Changing a nanobody against RsfS

The target is the ribosomal silencing factor RsfS from Acidobacteriota: MENVDLFVNTVINAAEDKKAENIEVLKVSDLTTIADFFVIMTGNSKVQNQAIADAIVEKAGKKGLFSVEGYDLAEWILLDYGSVIVHIFTPEKREFYDLESLWADAEKILKRDEN

The starting binder is a nanobody, numbered sequentially along its chain: QVQLQESGGGLVQAGESLRLSCAASGGTSSIHRLGWFRQAPGKEREFVASIRRSDGNTYAMDFVKGRFTISRDNSKNTLYLQMNSLKPEDTAVYYCAAVDKEPYYSPSGLIEYWGQGTQVTVSS

Predicted complex (target, then binder):
Amino acid sequence: MENVDLFVNTVINAAEDKKAENIEVLKVSDLTTIADFFVIMTGNSKVQNQAIADAIVEKAGKKGLFSVEGYDLAEWILLDYGSVIVHIFTPEKREFYDLESLWADAEKILKRDEN
Amino acid sequence: QVQLQESGGGLVQAGESLRLSCAASGGTSSIHRLGWFRQAPGKEREFVASIRRSDGNTYAMDFVKGRFTISRDNSKNTLYLQMNSLKPEDTAVYYCAAVDKEPYYSPSGLIEYWGQGTQVTVSS
Repeated sequence: MENVDLFVNTVINAAEDKKAENIEVLKVSDLTTIADFFVIMTGNSKVQNQAIADAIVEKAGKKGLFSVEGYDLAEWILLDYGSVIVHIFTPEKREFYDLESLWADAEKILKRDEN
Repeated sequence: QVQLQESGGGLVQAGESLRLSCAASGGTSSIHRLGWFRQAPGKEREFVASIRRSDGNTYAMDFVKGRFTISRDNSKNTLYLQMNSLKPEDTAVYYCAAVDKEPYYSPSGLIEYWGQGTQVTVSS
């Protein structure tokens, strides 16, 4: 049994292990049929973005991974897990594409911090 | 269809100022965000600054912070880049760019518009 909230937490934890920054979760299920959640994060280099993506796939598994976009250029990597879509940006591309503002009607779900 | 045209480039001396303009035409109400990029010879195009069309929120990269100011005039559909304290390192072709607000969630879903560029040359 797979819980979407548990899956999102697995993604977040894997991303944090590779020092992803500014992780935001948007609930988009009321706005679109594409997914239930976008998980958006930033790495500070193309190589770090690839490491973040690799860590997520390792921890969350390849089962349910429908597609990957942008891995080679790594300015914007998309991991499509169906109900959850993961977005990994460089800082510059996150600012310019401004996905959070485009989807501003989505409920923002704050990631739990661990101390 | 959105079209972007830059102007205002030229040759200036270090320490001087220039103001670039980007005239937008066509379906400009469809624009989500506009920005400036630059490309020096033999280098990759790099982001400089952007402005969100809906509320005017701005962002600029650290290497131009305090020297360059992005702004717009909605009544003229014009984007500006005020460049102060210019350095030879700022020499590049400057491009105006925009991203359409058609909802996107993936790189393959982006609709982008680009101008042809305007040359800025800063001599010492």

All structures and changes in binding here are computed, not measured.

What R33K+V99P+Y104R produces is tighter predicted binding. In the binder's CDR1, Lys33 keeps arginine's salt bridge to target Asp98 and adds one to Glu95, which suits this acidic patch. In CDR3, Pro99 touches target Phe96 and Tyr97 as valine did. Arg104 gives up tyrosine's place against target Trp76, Tyr97, Leu99 and Leu102, while binder Ser106 gains a hydrogen bond to target Glu69. No single change can take the credit, and all three carry forward.

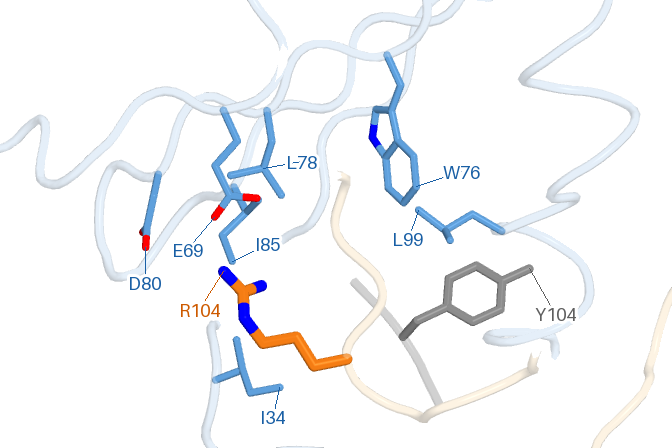
Y104R, with the old side chain gray, the new one orange and target residues, including Glu69, Trp76 and Leu99, blue. Throughout, dashed lines are the polar contacts of just the one model drawn; the description keeps to bonds found in a majority of the models.

What Y59N+S106E does to predicted binding, relative to the parent, is reduce it. The binder docks differently, with Asn59 in CDR2 leaving target Glu95 for Ser29 and Asp30. Glu106 loses serine's hydrogen bond to target Glu69 and rests on Leu73, perhaps because the two glutamates repel. The parent stays.

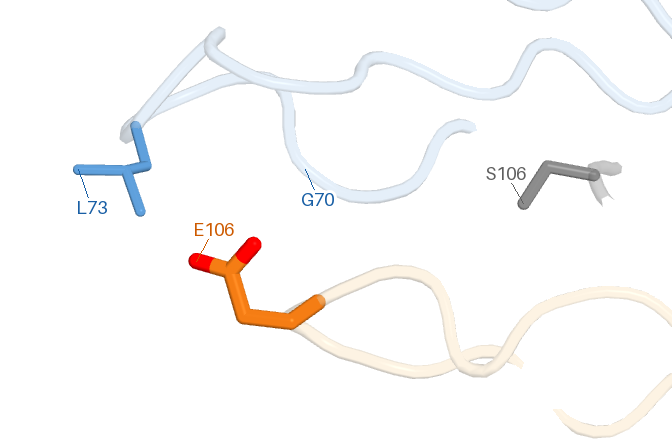
S106E near target Gly70 and Leu73, with the old binder laid onto the new pose.

As for Y105V+S106Y, the binder ends up binding worse in the prediction. Tyr105 only grazes the target in this parent, and valine there reaches target Ile34 and Phe38. Tyr106 trades serine's hydrogen bond to target Glu69 for one to Asp80, packing against Glu69 and Leu78. The lost bond may matter more than the added packing, and neither change is kept.

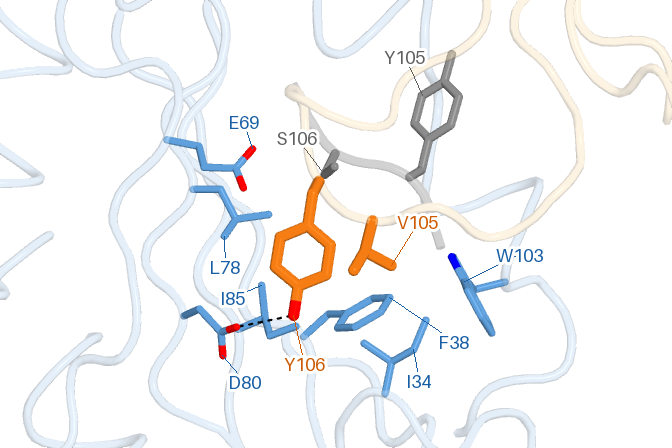
Y105V+S106Y among target residues including Ile34, Phe38, Glu69 and Asp80.

P99V+P103N is expected to leave the binder holding the target far more tightly. The restored Val99 touches the same target Phe96 and Tyr97, and CDR3 position 103 has no lasting contact before or after. Elsewhere, binder Lys33 and Ser50 gain packing on target Phe96, and Met61 on Glu92. Removing prolines may let the loop settle better.

This becomes the parent. In it, binder Arg104 forms a salt bridge with target Glu69, and Tyr105 fills the hydrophobic site that Tyr104 originally held.

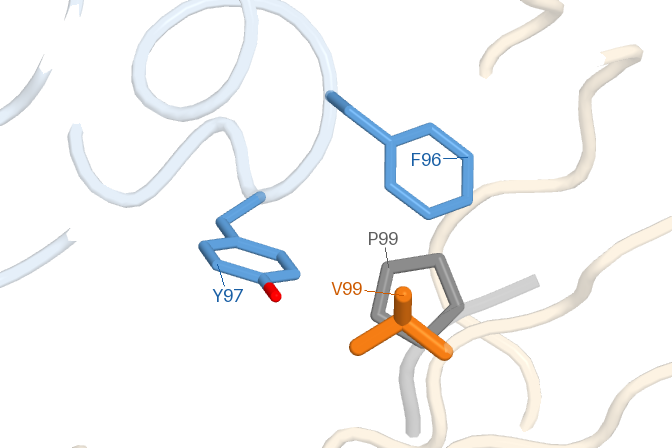
P99V beside target Phe96 and Tyr97.

With K33R+R104T, predicted binding deteriorates sharply. Arg33 still pairs with target Asp98 but lacks lysine's salt bridge to Glu95 and its hydrogen bond to the Phe96 backbone. Thr104 touches target Leu102 in place of pairing with Glu69. Losing charge pairs on two acidic patches plausibly explains the drop, and the parent stands.

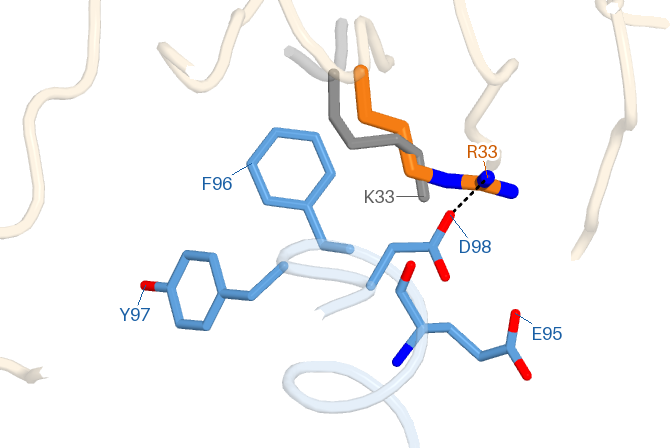
K33R beside target Glu95, Phe96, Tyr97 and Asp98.

The computed verdict on H32Y+S108F is strongly destabilizing for binding. In the parent, CDR1's His32 hydrogen-bonds to target Ser101 and the backbone of Tyr97 and Asp98, while CDR3's Ser108 bonds to target Glu69 through both backbone and side chain. Larger rings may fit these polar spots poorly, but the variant has no reliable pose to inspect and is dropped.

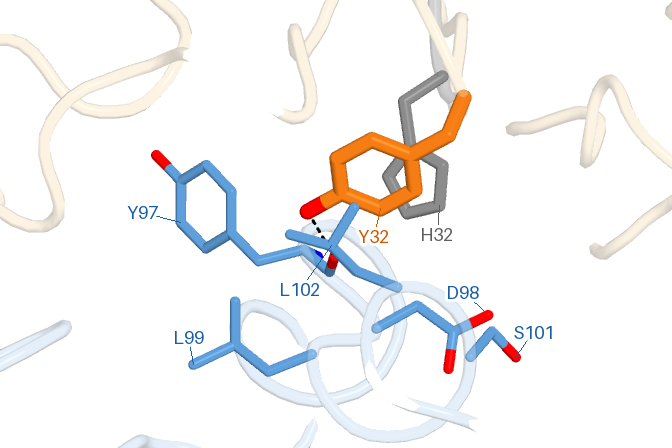
H32Y near target Tyr97, Asp98, Ser101 and Leu102.

R104L+S106M+L110G produces much weaker predicted binding. Leu104 moves onto the target's hydrophobic site, abandoning the salt bridge to Glu69, and Met106 touches that glutamate without serine's hydrogen bond. Gly110 loses leucine's packing on target Trp76 and Tyr97. The new greasy contacts apparently cannot repay these losses, so the parent remains.

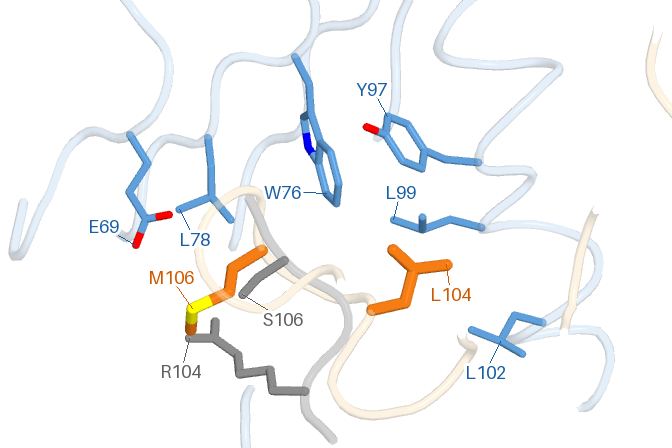
R104L+S106M near target Glu69, Trp76 and Tyr97, with the old binder laid onto the new pose.

What L34W+S50L+Y59N does to modelled binding is reduce it greatly. In the parent, binder Leu34 brushes target Phe96, Ser50 sits against it, and Tyr59 lies on target Glu95. Extra bulk could crowd the phenylalanine, though without a trustworthy pose that is a guess. The changes are discarded.

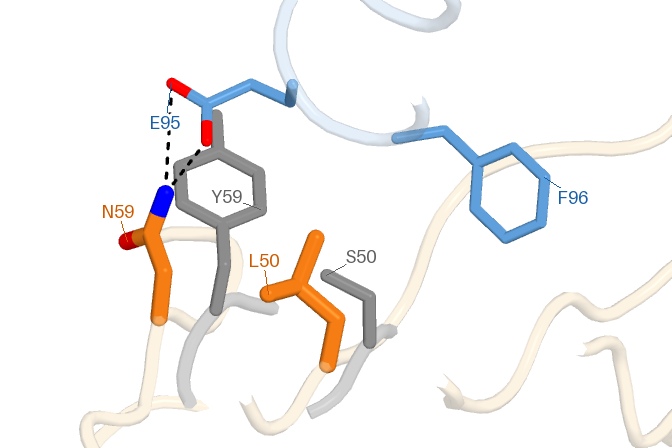
S50L+Y59N beside target Glu95 and Phe96.

As for H32F+Y105R, the binder is predicted to bind far worse. Phe32 keeps histidine's packing on target Asp98 and Leu102 but cannot make its side-chain hydrogen bonds. Arg105 finds no steady contact, whereas tyrosine lay against target Trp76, Tyr97, Leu99 and Leu102 and bonded to the Tyr97 backbone. A charge probably suits that site poorly. The pose shifts, and the parent is retained.

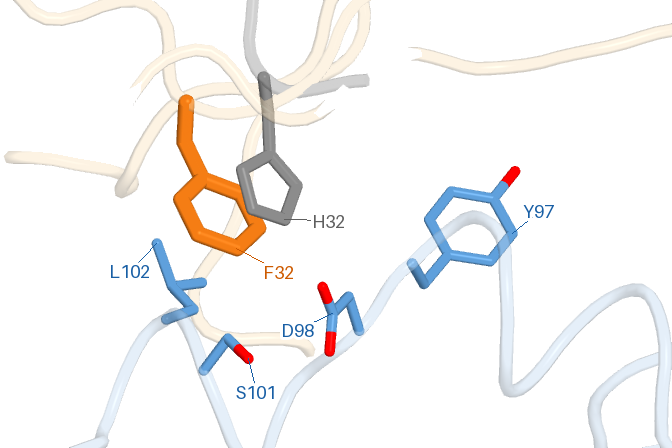
H32F near target Tyr97, Asp98, Ser101 and Leu102.

S50D+P107A is expected to leave the binder gripping less tightly. Asp50 still touches target Phe96 but puts a negative charge near Glu95, a likely penalty. In CDR3, Ala107 contacts target Leu78 and Asp80, giving up proline's packing on Glu69 and Trp76. A new salt bridge from binder Glu112 to target Lys93 does not rescue the variant, which is set aside.

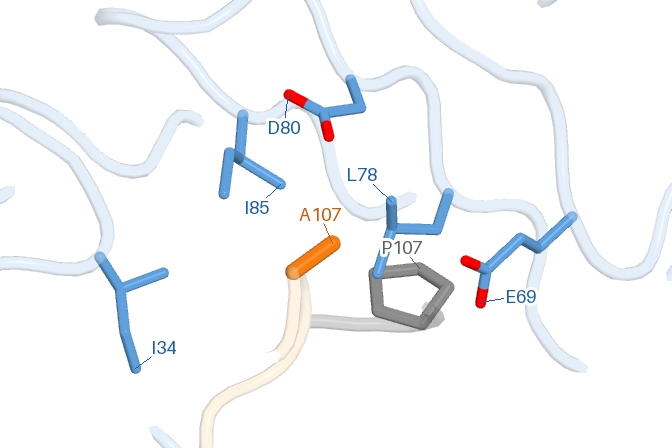
P107A near target Glu69, Leu78 and Asp80, with the old binder laid onto the new pose.

With E102S+N103P, predicted binding improves. Neither CDR3 position touches the target steadily before or after, and binder His32 even loses its hydrogen bond to target Ser101, so the contacts do not explain the gain. Removing a negative charge near an acidic target might help. Both changes enter the parent.

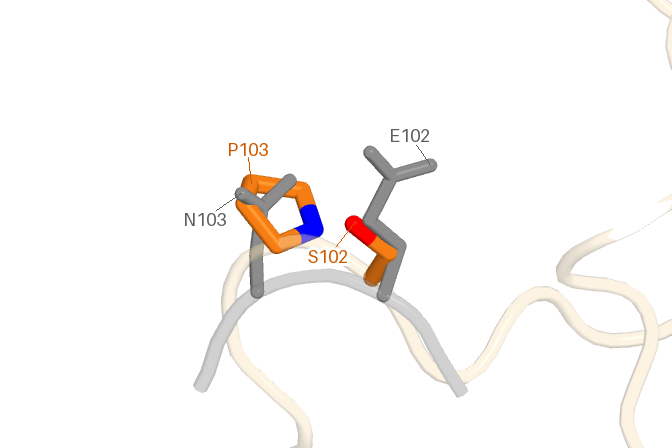
E102S+N103P, with no target residue close enough to be drawn.

The prediction for H32D+Y105R+E112F is a large loss of binding, with no dependable pose. Asp32 would bring a like charge to target Asp98, and Arg105 again removes the ring from the hydrophobic site. Phe112 cannot make the hydrogen bond that this CDR3 glutamate forms with target Tyr97. Any of these could contribute, and none is kept.

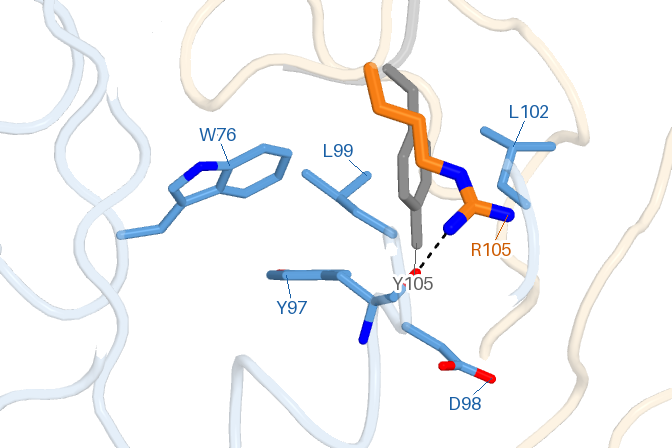
Y105R near target Trp76, Tyr97, Leu99 and Leu102.

What R104Q+E112L produces is far weaker computed binding. Neutral Gln104 loses the salt bridge to target Glu69, making a backbone hydrogen bond to target Trp103 instead. Leu112 still touches target Tyr97 but no longer hydrogen-bonds to it. Similar size seems a poor substitute for the right polar group, and the parent stays.

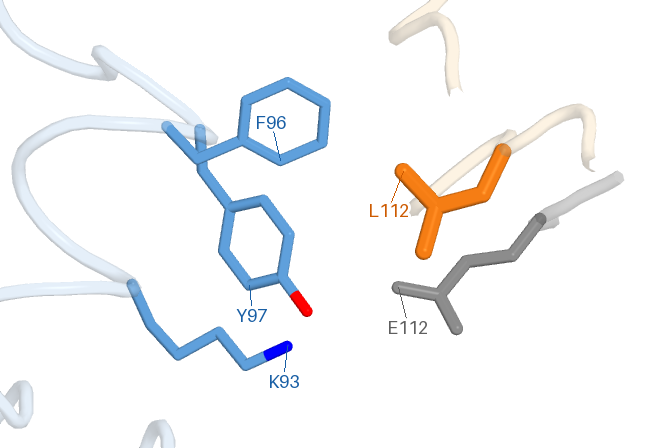
E112L beside target Lys93, Phe96 and Tyr97.

K33R+R104T+P107T reduces predicted binding severely. It repeats an earlier unfavorable pair and also removes the binder proline that lies on target Glu69, Trp76 and Leu78. No credible pose emerges, so the threonine at 107 cannot be judged separately. The parent is unchanged.

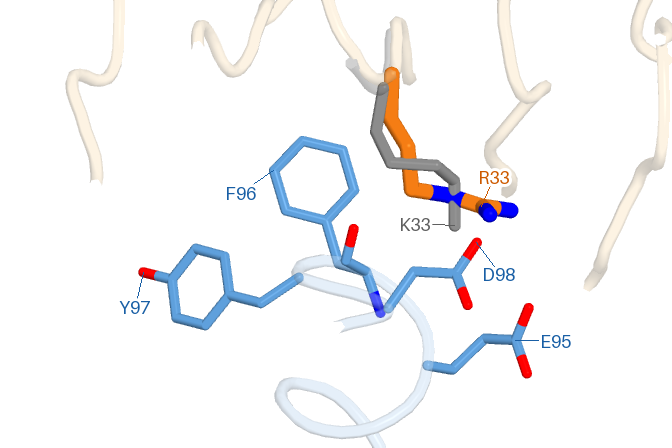
K33R near target Glu95, Phe96 and Asp98, with the variant laid onto the earlier design's pose.

As for K33W+Y105W, the binder ends up with much worse predicted binding. Trp33 cannot form lysine's salt bridges to target Glu95 and Asp98. Trp105 remains aromatic but is larger and lacks tyrosine's hydroxyl. With the docking uncertain, neither can be singled out, and both are dropped.

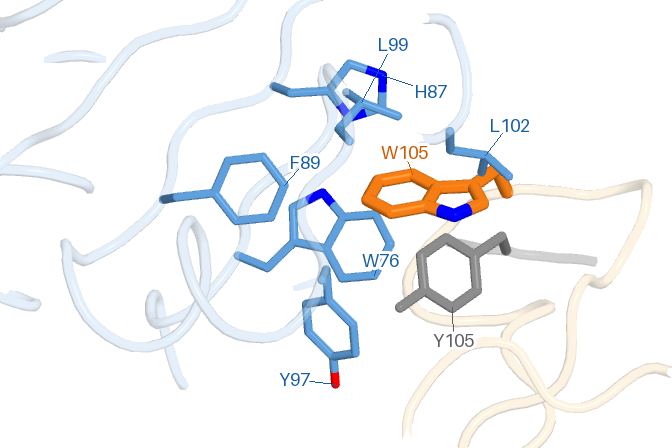
Y105W among target residues including Trp76, Tyr97, Leu99 and Leu102.

R52Y+Y105F+E112S is expected to leave the binder far more loosely attached, and gives no reliable pose. CDR2's Arg52 supplies a salt bridge to target Asp98 and a hydrogen bond to Ser101, and tyrosine removes that charge. Phe105 and the shorter Ser112 both put hydrogen bonds to target Tyr97 at risk. The parent holds.

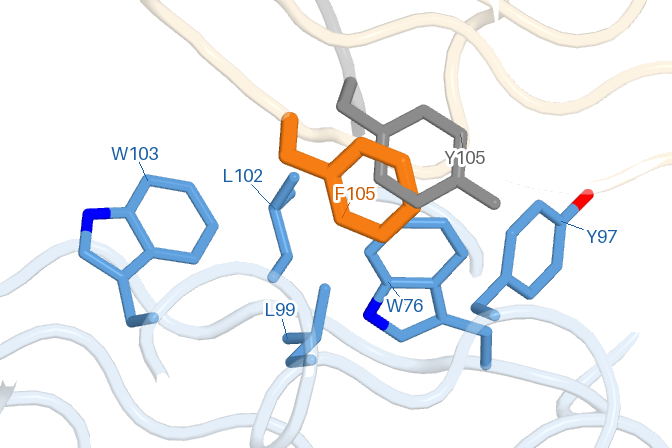
Y105F near target Trp76, Tyr97, Leu99 and Leu102.

With H32M+R52N, modelled binding deteriorates badly. In the parent, both binder residues converge on target Asp98. Methionine lacks histidine's polar ring and asparagine lacks arginine's reach and charge, which may explain why no convincing pose forms. Neither change is adopted.

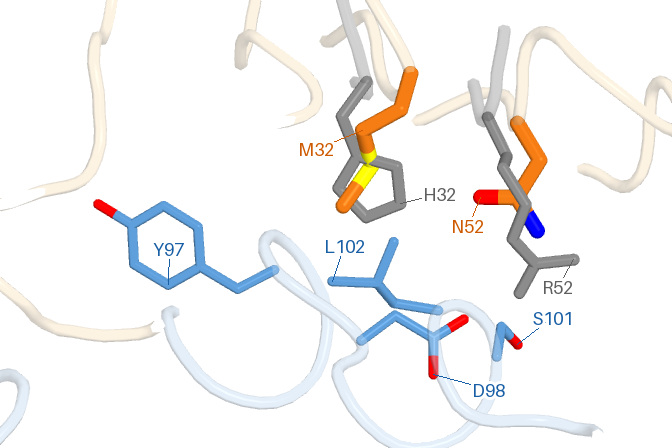
H32M+R52N near target Tyr97, Asp98, Ser101 and Leu102.

The computed verdict on A97V+P107Q is heavily destabilizing for binding. At the base of CDR3, Val97 touches target Phe96 as alanine did. Gln107 adds hydrogen bonds to target Glu69 and Trp76 but leaves Leu78. Meanwhile binder Arg104 loses its salt bridge and Tyr105 slips off target Trp76, suggesting a rearranged loop. The variant is rejected.

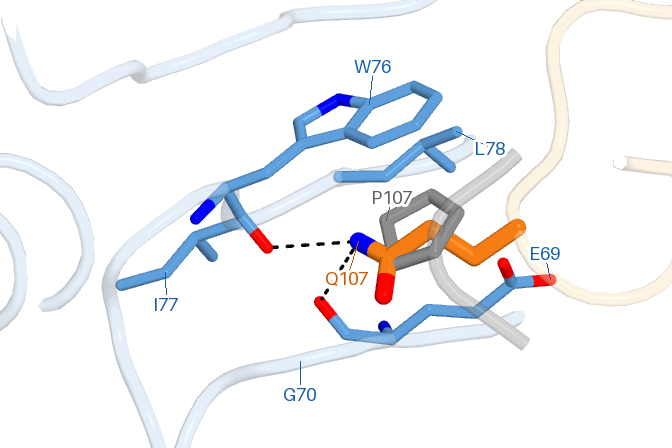
P107Q beside target Glu69, Trp76 and Leu78.

The best design overall is the parent formed by E102S+N103P, predicted to bind far better than the start. With positions 99 and 103 back to their original residues, it amounts to R33K+E102S+Y104R: QVQLQESGGGLVQAGESLRLSCAASGGTSSIHKLGWFRQAPGKEREFVASIRRSDGNTYAMDFVKGRFTISRDNSKNTLYLQMNSLKPEDTAVYYCAAVDKSPRYSPSGLIEYWGQGTQVTVSS

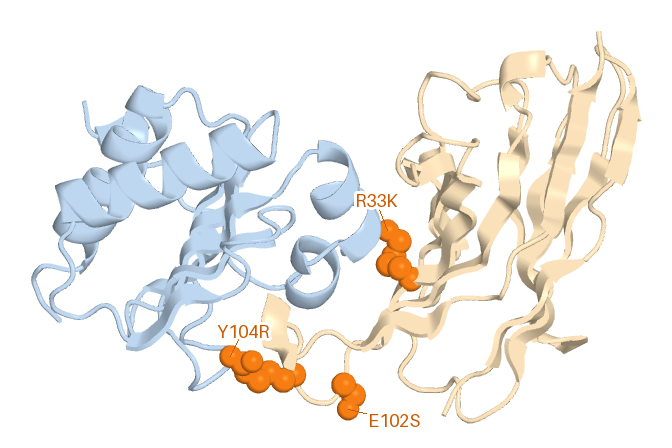
The whole final complex, with the target pale blue, the binder pale orange and the side chains that differ from the start as orange spheres.

The predictions favor a binder that meets this target's acidic residues with positive charges and hydrogen bonds. Binder Lys33 and Arg52 cover target Glu95 and Asp98, with His32 bonding to the nearby backbone. Binder Arg104 and the small, polar Ser106 and Ser108 surround target Glu69.

For the hydrophobic surface, they favor binder Tyr105 against target Trp76, Tyr97, Leu99 and Leu102, supported by Pro107 and Leu110, with Glu112 hydrogen-bonding to target Tyr97. Target Phe96 sits among binder Phe37 and Phe47 and the compact Ser50, Ala97 and Val99.

They disfavor new negative charges near the target's acids, extra bulk around its Phe96, and trading salt bridges or hydrogen bonds for packing alone. Every variant combines changes, so these preferences are inferences from groups of changes.